# Replacements in a minibinder against a short-chain dehydrogenase

The target was a short-chain dehydrogenase from a Chloroflexota bacterium, possibly a single domain of it.

Target sequence: MNQNPYKEDKLGIFKNKSIIVTGGALGIGAAASEAFAFEEGNVTIMDINDEAGRKIEKKILEKGGNVQYISADAGIGSGCKKIVEKAVSSYGGVDIVFNNVGIQPPDSYLDAVDLPEEVWDRILDVNLKSRFLMAKYSIPYMRERGGGVLIHTASVQGLQSMGGVSAYAATKGGDLSLVRQLSLDFAKDNIRVVAINPGAIDTPMVRNAILGTGGDLELELEKTAEAHPI

Starting binder sequence: MRRIAIIVLRIPADRARRLLEELEEDARRGRRERAELRIEDDDDHTRVSLSLRNENGDEVRVYAIFEGDIAVLLIIIPLN

The predicted pose of the binder on its target:
């Protein structure tokens, strides 16, 4: 990646913010980690792919970003607790959790009759339970800082049309319900919980917001519930 | 202290390409200052960074990752 550091145009949008990215070693998670770090965020990357995690950590550090890669399994409570504690010890708290981790193992494209229970359990642990665990451990620290944001990436597009994805489908539905409940429970703490809904976001409103040609962006974002001011 | 909006989109890759092309074109037509597009291939995906100055004079960042038929965009917009 070759962002343009010589423009002196880093806005510092995330300066002094402590940001956790789950599943942050590859793909969406890595790109999010880089973007957060580029805007001066203090990033903790959680993943189990240590080779990729160390690679992205090195890349961000070489560009002058603040990052740490921590090997931990998001499907396990001690893993989620460890990540939050590392973010707090290194960066003083937690402001943003980008819940990106998710799996659909190659051996899991089986109907409900044939899907082994342990594969079902693993998918639920990683794709759904991890979001609960991250909220459980991070929200107390967000309260101490006067608020925070939990961002949930809900699905892999394309899997919705496939057969043999019952565990994945259940985690998608469960995650949407979890987002609504956490948002209700913690709104008084100035903690926002948002989910990415691909079908509702790709609209002229987003294009106009980027170009600055729309109306009141904050009002329009509140209508969608998919994008939130920090 | 400036607030920001973070918009995350997960859409088909061809839709994302069209969106990025439209954004770059519209920014150039509306201003003298050009949109900057940078493309990096990294292992098994392509990453695109688009920076533009919008009609309000604010710098907007769009980070796009293309993986097969899917793209994920992370859009960062300053709030007034």
């Amino acid at each position: 990646m070759n962002q343009n550091p010589y423009k002196e145009d880093k806005l510092g949008i995330f300066k002094n913010k402590s940001i956790i990215v789950t599943g942050g070693a590859l793909g969406i998670g890595a790109a999010a980690s880089e973007a957060f770090a580029f805007e001066e965020g203090n990033v903790t990357i959680m993943d189990i792919n240590d080779e990729a995690g160390r690679k992205i950590e090195k890349k961000i550090l070489e560009k002058g970003g603040n990052v740490q890669y921590i090997s931990a399994d998001a499907g396990i409570g001690s893993g989620c607790k460890k990540i939050v504690e590392k973010a707090v010890s290194s960066y003083g708290g937690v402001d943003i959790v980008f819940n990106n981790v998710g799996i659909q193992p190659p051996d899991s494209y089986l109907d409900a009759v044939d899907l082994p229970e342990e594969v079902w359990d693993r998918i639920l642990d990683v794709n759904l339970k991890s979001r609960f665990l991250m909220a459980k451990y991070s929200i107390p620290y967000m309260r101490e800082r006067g608020g925070g944001v939990l961002i949930h990436t809900a699905s892999v597009q394309g899997l919705q049309s496939m057969g043999g994805v019952s565990a994945y489908a259940a985690t998608k539905g469960g995650d949407l319900s979890l987002v609504r409940q956490l948002s209700l429970d913690f709104a008084k703490d100035n903690i926002r919980v948002v989910a990415i809904n691909p079908g509702a976001i790709d609209t002229p409103m987003v294009r106009n917001a980027i170009l600055g040609t729309g109306g009141d962006l904050e009002l329009e974002l509140e209508k969608t519930a998919e994008a939130h001011p920090i | 202290m400036r607030r920001i909006a973070i918009i995350v989109l997960r859409i088909p890759a061809d839709r994302a390409r069209r969106l990025l092309e439209e954004l770059e074109e519209d920014a150039r037509r509306g201003r003298r200052e050009r949109a900057e597009l940078r493309i990096e291939d990294d292992d098994d995906h392509t990453r695109v960074s688009l920076s533009l100055r919008n009609e309000n004079g604010d710098e907007v960042r769009v980070y796009a990752i293309f993986e097969g038929d899917i793209a994920v965009l992370l859009i960062i917009i300053p709030l007034n």

Every structure and binding outcome here came from prediction, not measurement.

## Asn56Arg

The Asn56Arg variant's predicted binding was on par with that of the incumbent, the best design so far and initially the starting binder. In a binder loop, asparagine had only grazed target Gly212, whereas the longer arginine rested against it. Glycine offers no side chain to pair with, which may explain why this counted for little. The replacement was not kept.

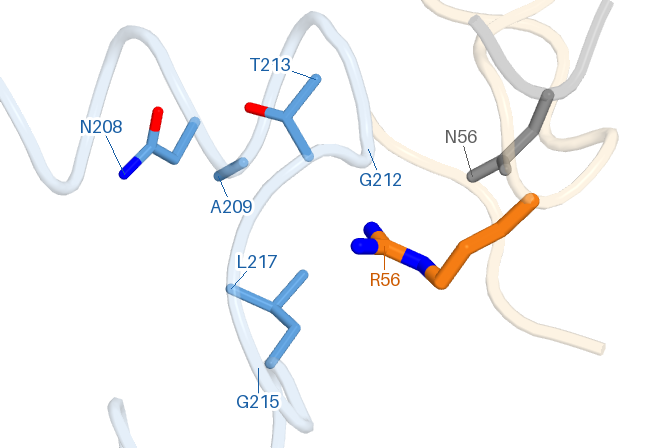
Asn56Arg near target Gly212 and Thr213, with the old side chain gray, the new one orange and target residues blue. Only one of the repeated predictions is pictured each time, with dashes for its possible hydrogen bonds; the description keeps to bonds found in a majority of the models.

## Arg10Met

Arg10Met left the binder no more or less sticky in the prediction. On the binder's first strand, arginine had lain against target Val156, and methionine met target Ala154 instead. Trading one nonpolar contact for another seemed an even exchange, and the incumbent stayed.

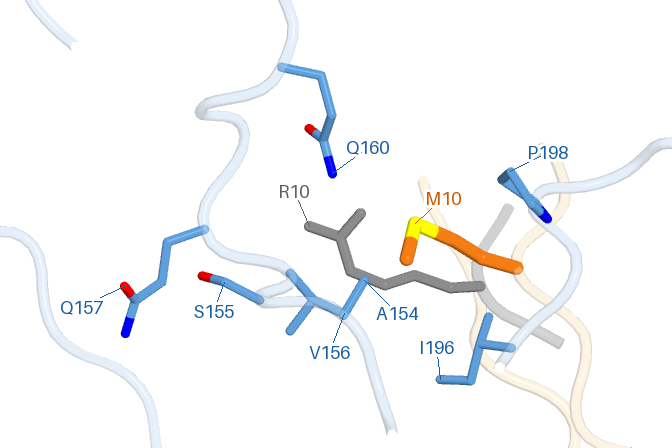
Arg10Met beside target Ala154 and Val156.

## Glu40Asp

With Glu40Asp, predicted binding persisted unchanged. On the binder's second strand, glutamate had brushed target Lys59 and Lys63. The shorter aspartate formed salt bridges with both but also sat near the negative target Glu34. Attraction and repulsion may have offset each other, and the variant was set aside.

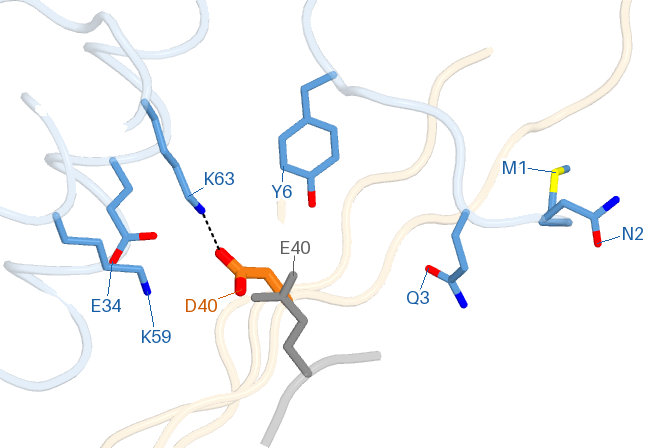
Glu40Asp with target Glu34, Lys59 and Lys63.

## Arg3Met + Asn54Met

The Arg3Met + Asn54Met variant looked like a worse binder than the incumbent in the prediction, and was dropped. Binder Arg3, in a loop, had paired with target Glu218, while Asn54 on the third strand had lain against target Leu211 and Gly212. Methionine supplies neither the charge nor the amide, but the variant could not be placed reliably, and neither replacement could be singled out.

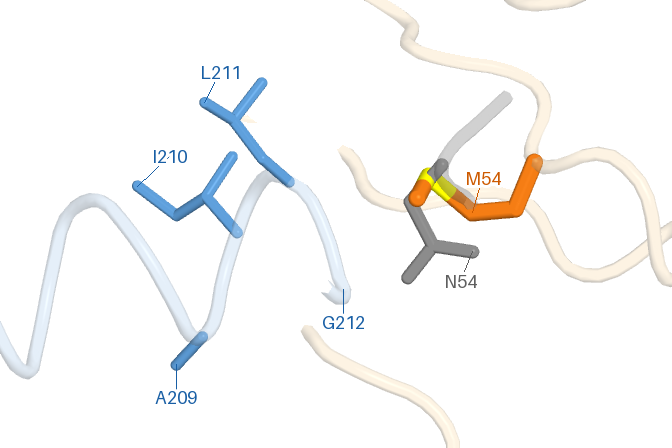
Asn54Met near target Leu211 and Gly212, with the variant laid onto the incumbent's pose.

## Arg10Lys + Glu40Leu + Pro78Trp

Arg10Lys + Glu40Leu + Pro78Trp left predicted binding about where it was. Binder residue 10 moved from target Val156 to Gln157, the new leucine met target Phe38, and tryptophan on the fifth strand reached target Ile13, which proline had not steadily touched. However, the binder shifted, and its Ile4 and Ile6 lost their hold on the target's Ile13–Phe14 patch. Hydrophobic gains and losses apparently balanced, and the incumbent remained.

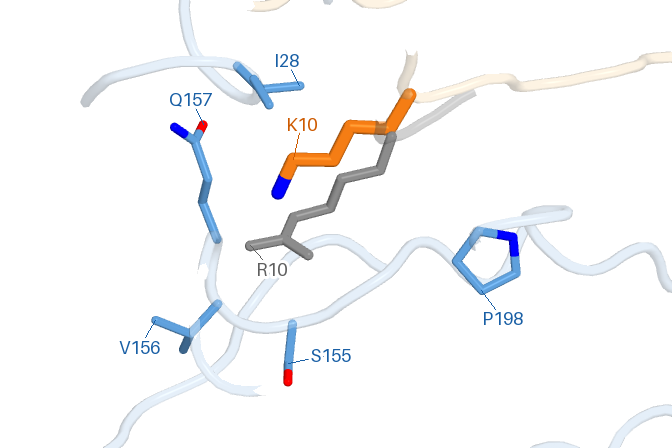
Arg10Lys beside target Val156 and Gln157.

## Glu40Asp + Glu59Ser

Glu40Asp + Glu59Ser was binding-neutral in the model and was not adopted. Serine on the binder's fourth strand touched target Leu11 as glutamate had, suggesting that this contact needed no charge. Binder Asp40 had no lasting partner this time, so its earlier salt bridges did not appear dependable.

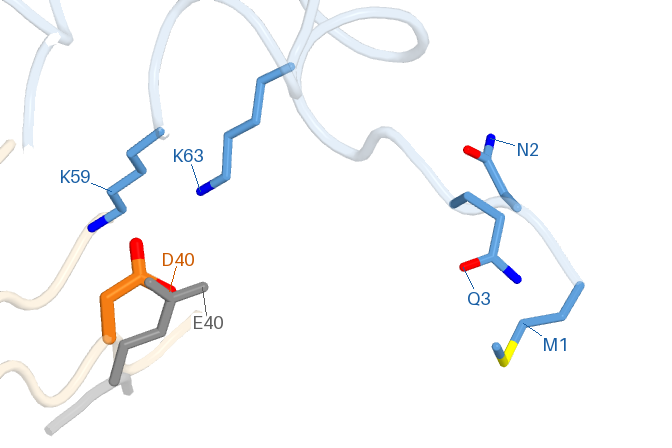
Glu40Asp near target Lys59 and Lys63.

## Ile6Leu + Arg10Gln + Glu40Asp

The computed binding of Ile6Leu + Arg10Gln + Glu40Asp matched that of the incumbent, which stayed. On the binder's first strand, Ile6 had touched target Phe14. Leucine instead met target Phe36 and Ile230, and its backbone hydrogen-bonded to that of target His228. Binder Gln10 gave up the Val156 contact on the target and, like Asp40, only skimmed the surface.

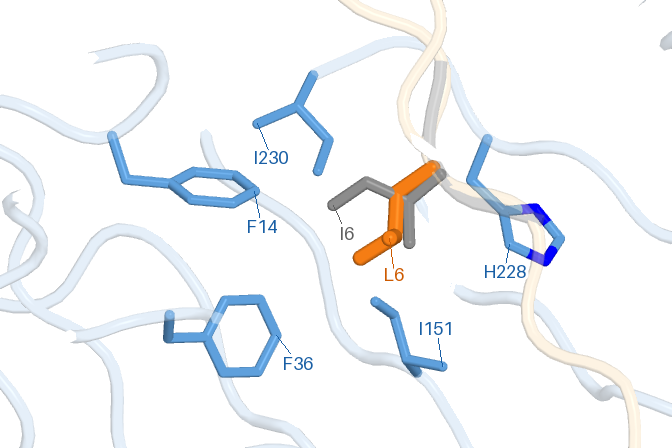
Ile6Leu among target Phe14, Phe36, His228 and Ile230.

## Ile6Leu

Ile6Leu alone made the binder stickier in the prediction and became the incumbent. Leucine again left target Phe14 for Ile230 and formed the backbone hydrogen bond with target His228. Nearby, binder Val8 gained target Pro198, and binder Ile11 took over target Ile201 from Leu9. Leucine branches farther from the backbone than isoleucine, which may have let the strand settle against the target. The companion replacements had apparently masked this benefit in the previous variant.

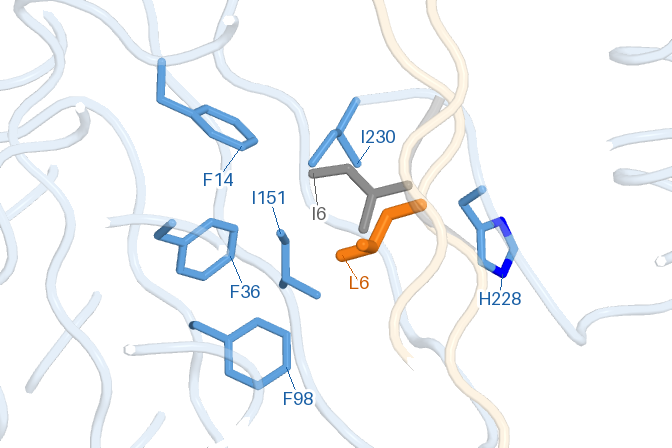
Ile6Leu with target Phe14, His228 and Ile230.

## Leu9Glu + Leu23His + Tyr63Glu + Leu74Val

With Leu9Glu + Leu23His + Tyr63Glu + Leu74Val, predicted binding weakened sharply, and the variant was discarded. Binder Leu9 had covered target Val206, and Leu23, in the helix, target Ile210 and Leu211. Binder Tyr63 had lain on target Ala35 and Phe38 and hydrogen-bonded to Glu39, while binder Leu74 covered target Ala31 and Ala32. No trustworthy pose emerged. Polar groups facing hydrophobic surfaces were a plausible cause, though the blame could not be divided.

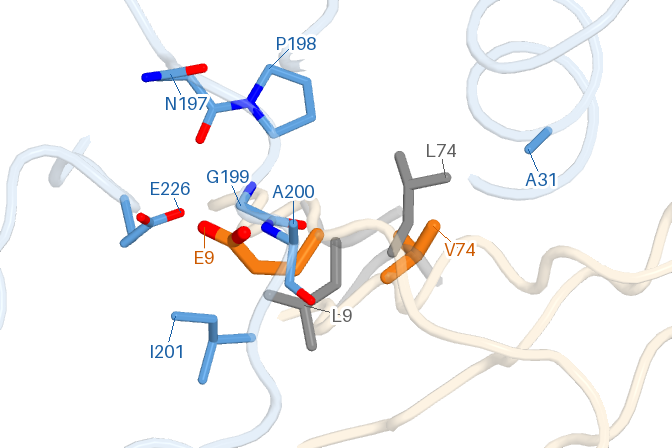
Leu9Glu and Leu74Val near target Ile201 and Ala31, with the variant laid onto the incumbent's pose.

## Ala5Arg + Glu55Ala + Tyr63Phe

The Ala5Arg + Glu55Ala + Tyr63Phe variant looked like a better binder in the model and was carried forward. On the first strand, arginine reached target Ala227, where alanine had made only glancing contacts. Binder loop residue 55 kept its backbone hydrogen bond to target Leu211 and moved from target Thr213 to Gly212. Phenylalanine on the fourth strand retained target Ala35 and Phe38 without tyrosine's hydrogen bond to target Glu39. Binder Arg3 also lost its salt bridge to target Glu218. Closer nonpolar packing may have outweighed these losses, but no replacement was isolated.

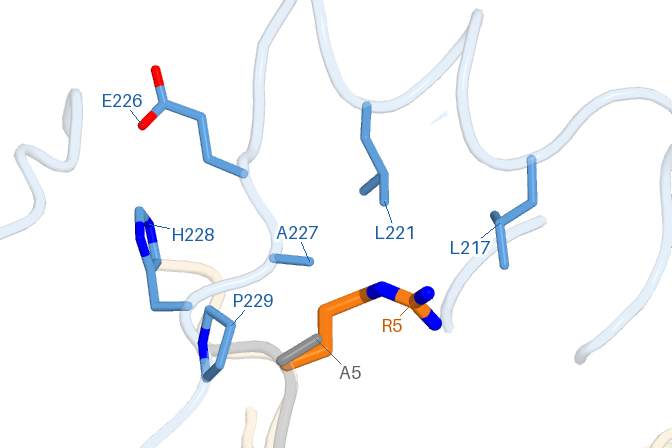
Ala5Arg beside target Leu221 and Ala227.

## Ile7Glu + Leu9Val + Glu36Phe

Ile7Glu + Leu9Val + Glu36Phe greatly worsened predicted binding and was rejected. On the first strand, Ile7 had touched target Ala225, and Leu9 target Gly199 and Val206. Binder Glu36 had sat unfavorably near target Asp9. The model found no convincing arrangement. Adding a charge and shortening a side chain on this hydrophobic strand may have cost more than relieving the repulsion gained.

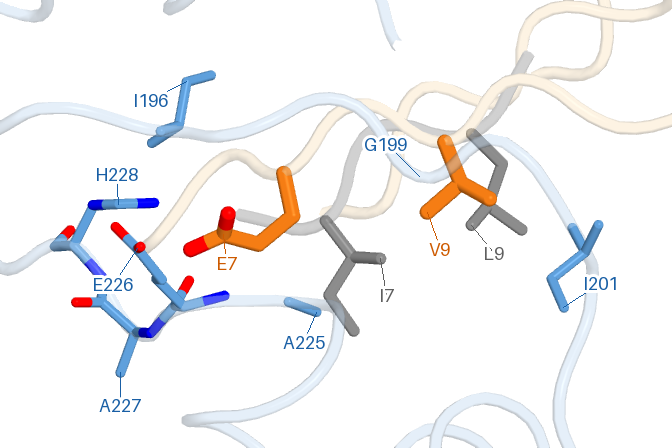
Ile7Glu and Leu9Val near target Ala225 and Gly199, with the variant laid onto the incumbent's pose.

## Arg3Glu

Arg3Glu severely hindered predicted binding, and the incumbent stood. The binder's arginine had by now only brushed target Pro229 and Ile230, yet the charge reversal left no reliable pose. The contacts did not explain so large a loss.

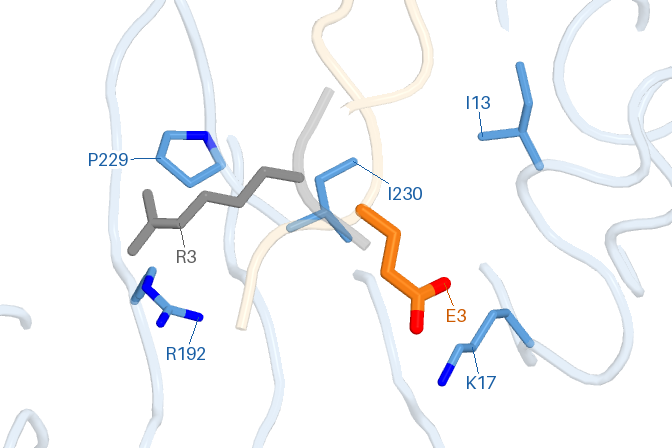
Arg3Glu near target Arg192, Pro229 and Ile230, with the variant laid onto the incumbent's pose.

## Arg2Gly + Leu9Ile + Glu40Gln

The predicted binding of Arg2Gly + Leu9Ile + Glu40Gln was weaker than the incumbent's, so it was not kept. Glycine lost arginine's faint touch on target Ile230, and neutral glutamine lost the salt bridge that binder Glu40 had been making with target Lys63. Isoleucine kept target Val206 and traded Gly199 for Ile201 and Leu221, but the binder shifted and its Val8 left target Ile28 and Pro198. That reseating may have mattered, although its cause was not isolated.

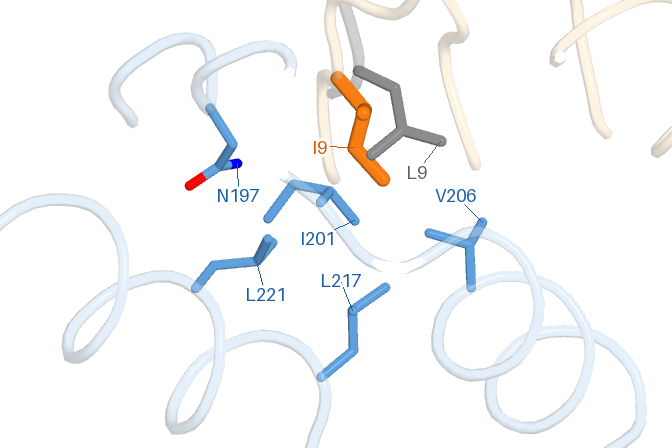
Leu9Ile among target Ile201, Val206 and Leu221, with the incumbent laid onto the new pose.

## Ser49Thr + Ile65Arg

Ser49Thr + Ile65Arg rendered the binder stickier in the model and became the incumbent. On the fourth strand, isoleucine had touched target Ala31. Arginine kept that contact, added target Ala30 and formed a salt bridge with target Glu34. Its hydrocarbon stem and charged tip suited a helix with small nonpolar residues beside an acid. Neither serine nor threonine on the third strand steadily touched the target, so arginine was the likelier contributor, though it was not tried alone.

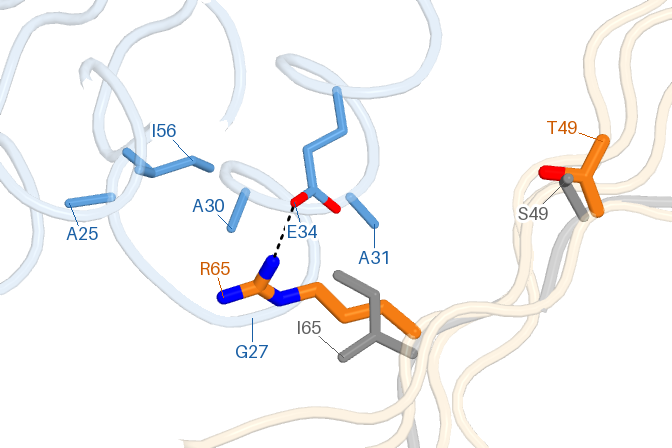
Ile65Arg and Ser49Thr, with target Ala30, Ala31 and Glu34.

## Glu67Met + Leu74Gln

With Glu67Met + Leu74Gln, computed binding fell steeply, and the variant was dropped. Binder Glu67 had hydrogen-bonded to the backbone of target Gly27, a role methionine fills poorly. Glutamine put a polar amide where binder Leu74 had covered target Ala31 and Ala32. The complex could not be modelled with confidence, and either replacement could have been responsible.

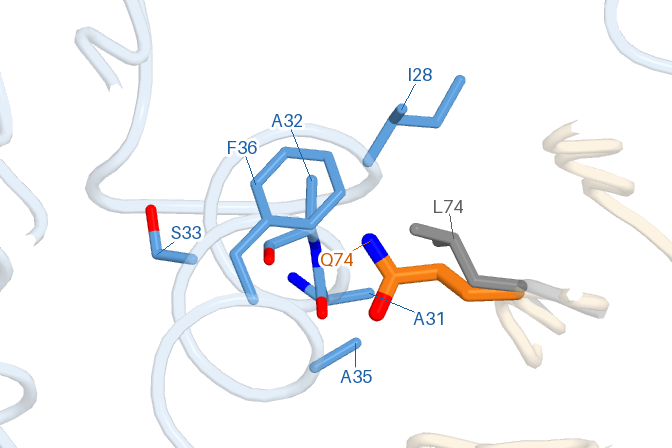
Leu74Gln facing target Ala31 and Ala32, with the variant laid onto the incumbent's pose.

## Glu40Asp + Leu52Phe + Leu74Val + Ile76Phe

The Glu40Asp + Leu52Phe + Leu74Val + Ile76Phe variant looked like a better binder in the prediction and took over as incumbent. On the fifth strand, Phe76 kept isoleucine's contacts with target Ile13 and Phe14 and extended to Ala35, Phe36 and Glu39. Neighboring binder Val74 met target Ala31 and Ala35, showing that valine could be tolerated there. Binder Phe52 lay on target Leu211, where leucine had only grazed target Ile210.

Binder Asp40 lost the salt bridge to target Lys63, and the first strand lost backbone hydrogen bonds to target Gly199. Broader aromatic packing plausibly outweighed both, though the credit could not be assigned.

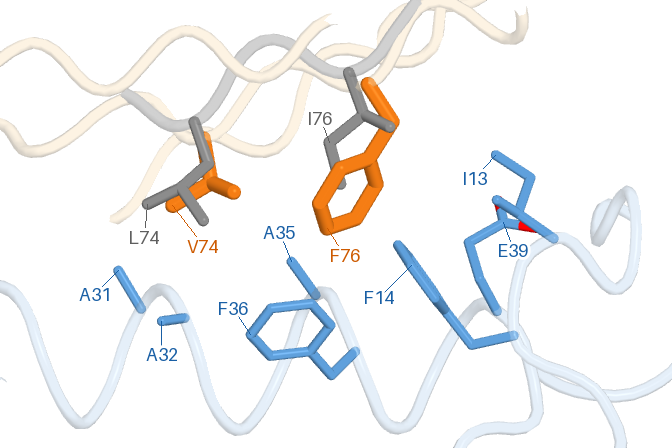
Ile76Phe and Leu74Val against target Ile13, Phe14, Ala31, Ala35 and Phe36.

## Arg10Gln + His45Ile + Asn56Arg

Arg10Gln + His45Ile + Asn56Arg improved predicted binding and was kept. Glutamine retained arginine's contact with target Ile28 but lost the packing and backbone hydrogen bond to target Pro198. Binder residue 45, on the third strand, had no lasting target contact before or after, and residue 56 stayed against target Gly212. Elsewhere, binder Asp40 and Asp43 gained salt bridges with target Lys59 and Lys55, respectively, while binder Glu67 lost its bond to target Gly27. The new charge pairs may have helped, but the replaced residues' own contacts did not explain the gain.

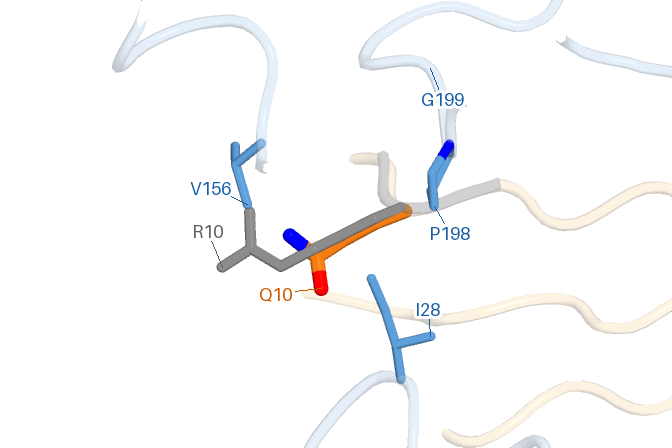
Arg10Gln beside target Ile28 and Pro198.

## The final design

The last variant was the best overall, with a confidently modelled interface and far stronger predicted binding than the starting binder. It carried Ala5Arg, Ile6Leu, Arg10Gln, Glu40Asp, His45Ile, Ser49Thr, Leu52Phe, Glu55Ala, Asn56Arg, Tyr63Phe, Ile65Arg, Leu74Val and Ile76Phe.

Final binder sequence: MRRIRLIVLQIPADRARRLLEELEEDARRGRRERAELRIDDDDDITRVTLSFRNARGDEVRVFARFEGDIAVLVIFIPLN

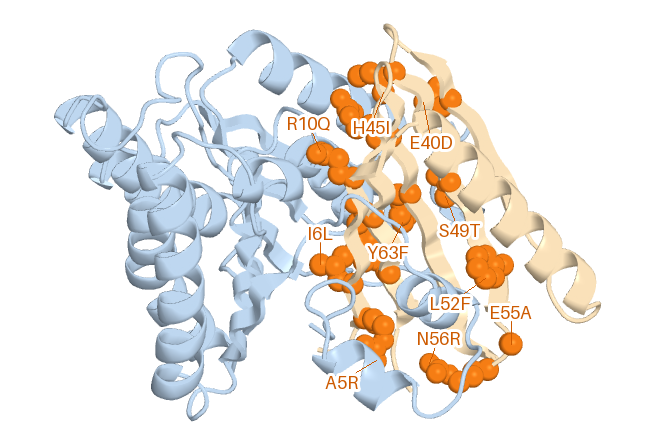
The final complex, with the target pale blue, the binder pale orange and side chains that differ from the start as orange spheres.

## What the target wanted from a binder

The predictions favored a hydrophobic first strand running along the target's 196–206 and 227–230 segments, with backbone hydrogen bonds to target His228 and Ile230. Leucine at binder position 6 was the only replacement that improved predicted binding alone, and the best design retained Ile4, Ile7, Val8 and Leu9 around it.

They also favored nonpolar cover for the target's Ile13–Phe14 patch and its helix from Ala31 to Phe38, supplied by binder Phe63, Val74 and Phe76. Binder Leu23 and Ile75 covered target Ile210, beside a backbone bond from binder Ala55 to target Leu211. Around these patches, the best design matched charges, with binder Arg65 against target Glu34, binder Arg5 against target Glu218, and binder aspartates facing target Lys55, Lys59 and Lys63. Extra salt bridges alone did not guarantee a gain.

The predictions disfavored glutamate at binder position 3, where arginine was best retained. They also disfavored combinations that put polar or charged side chains at binder positions 7, 9, 23, 63 or 74, although none of those replacements was tested singly.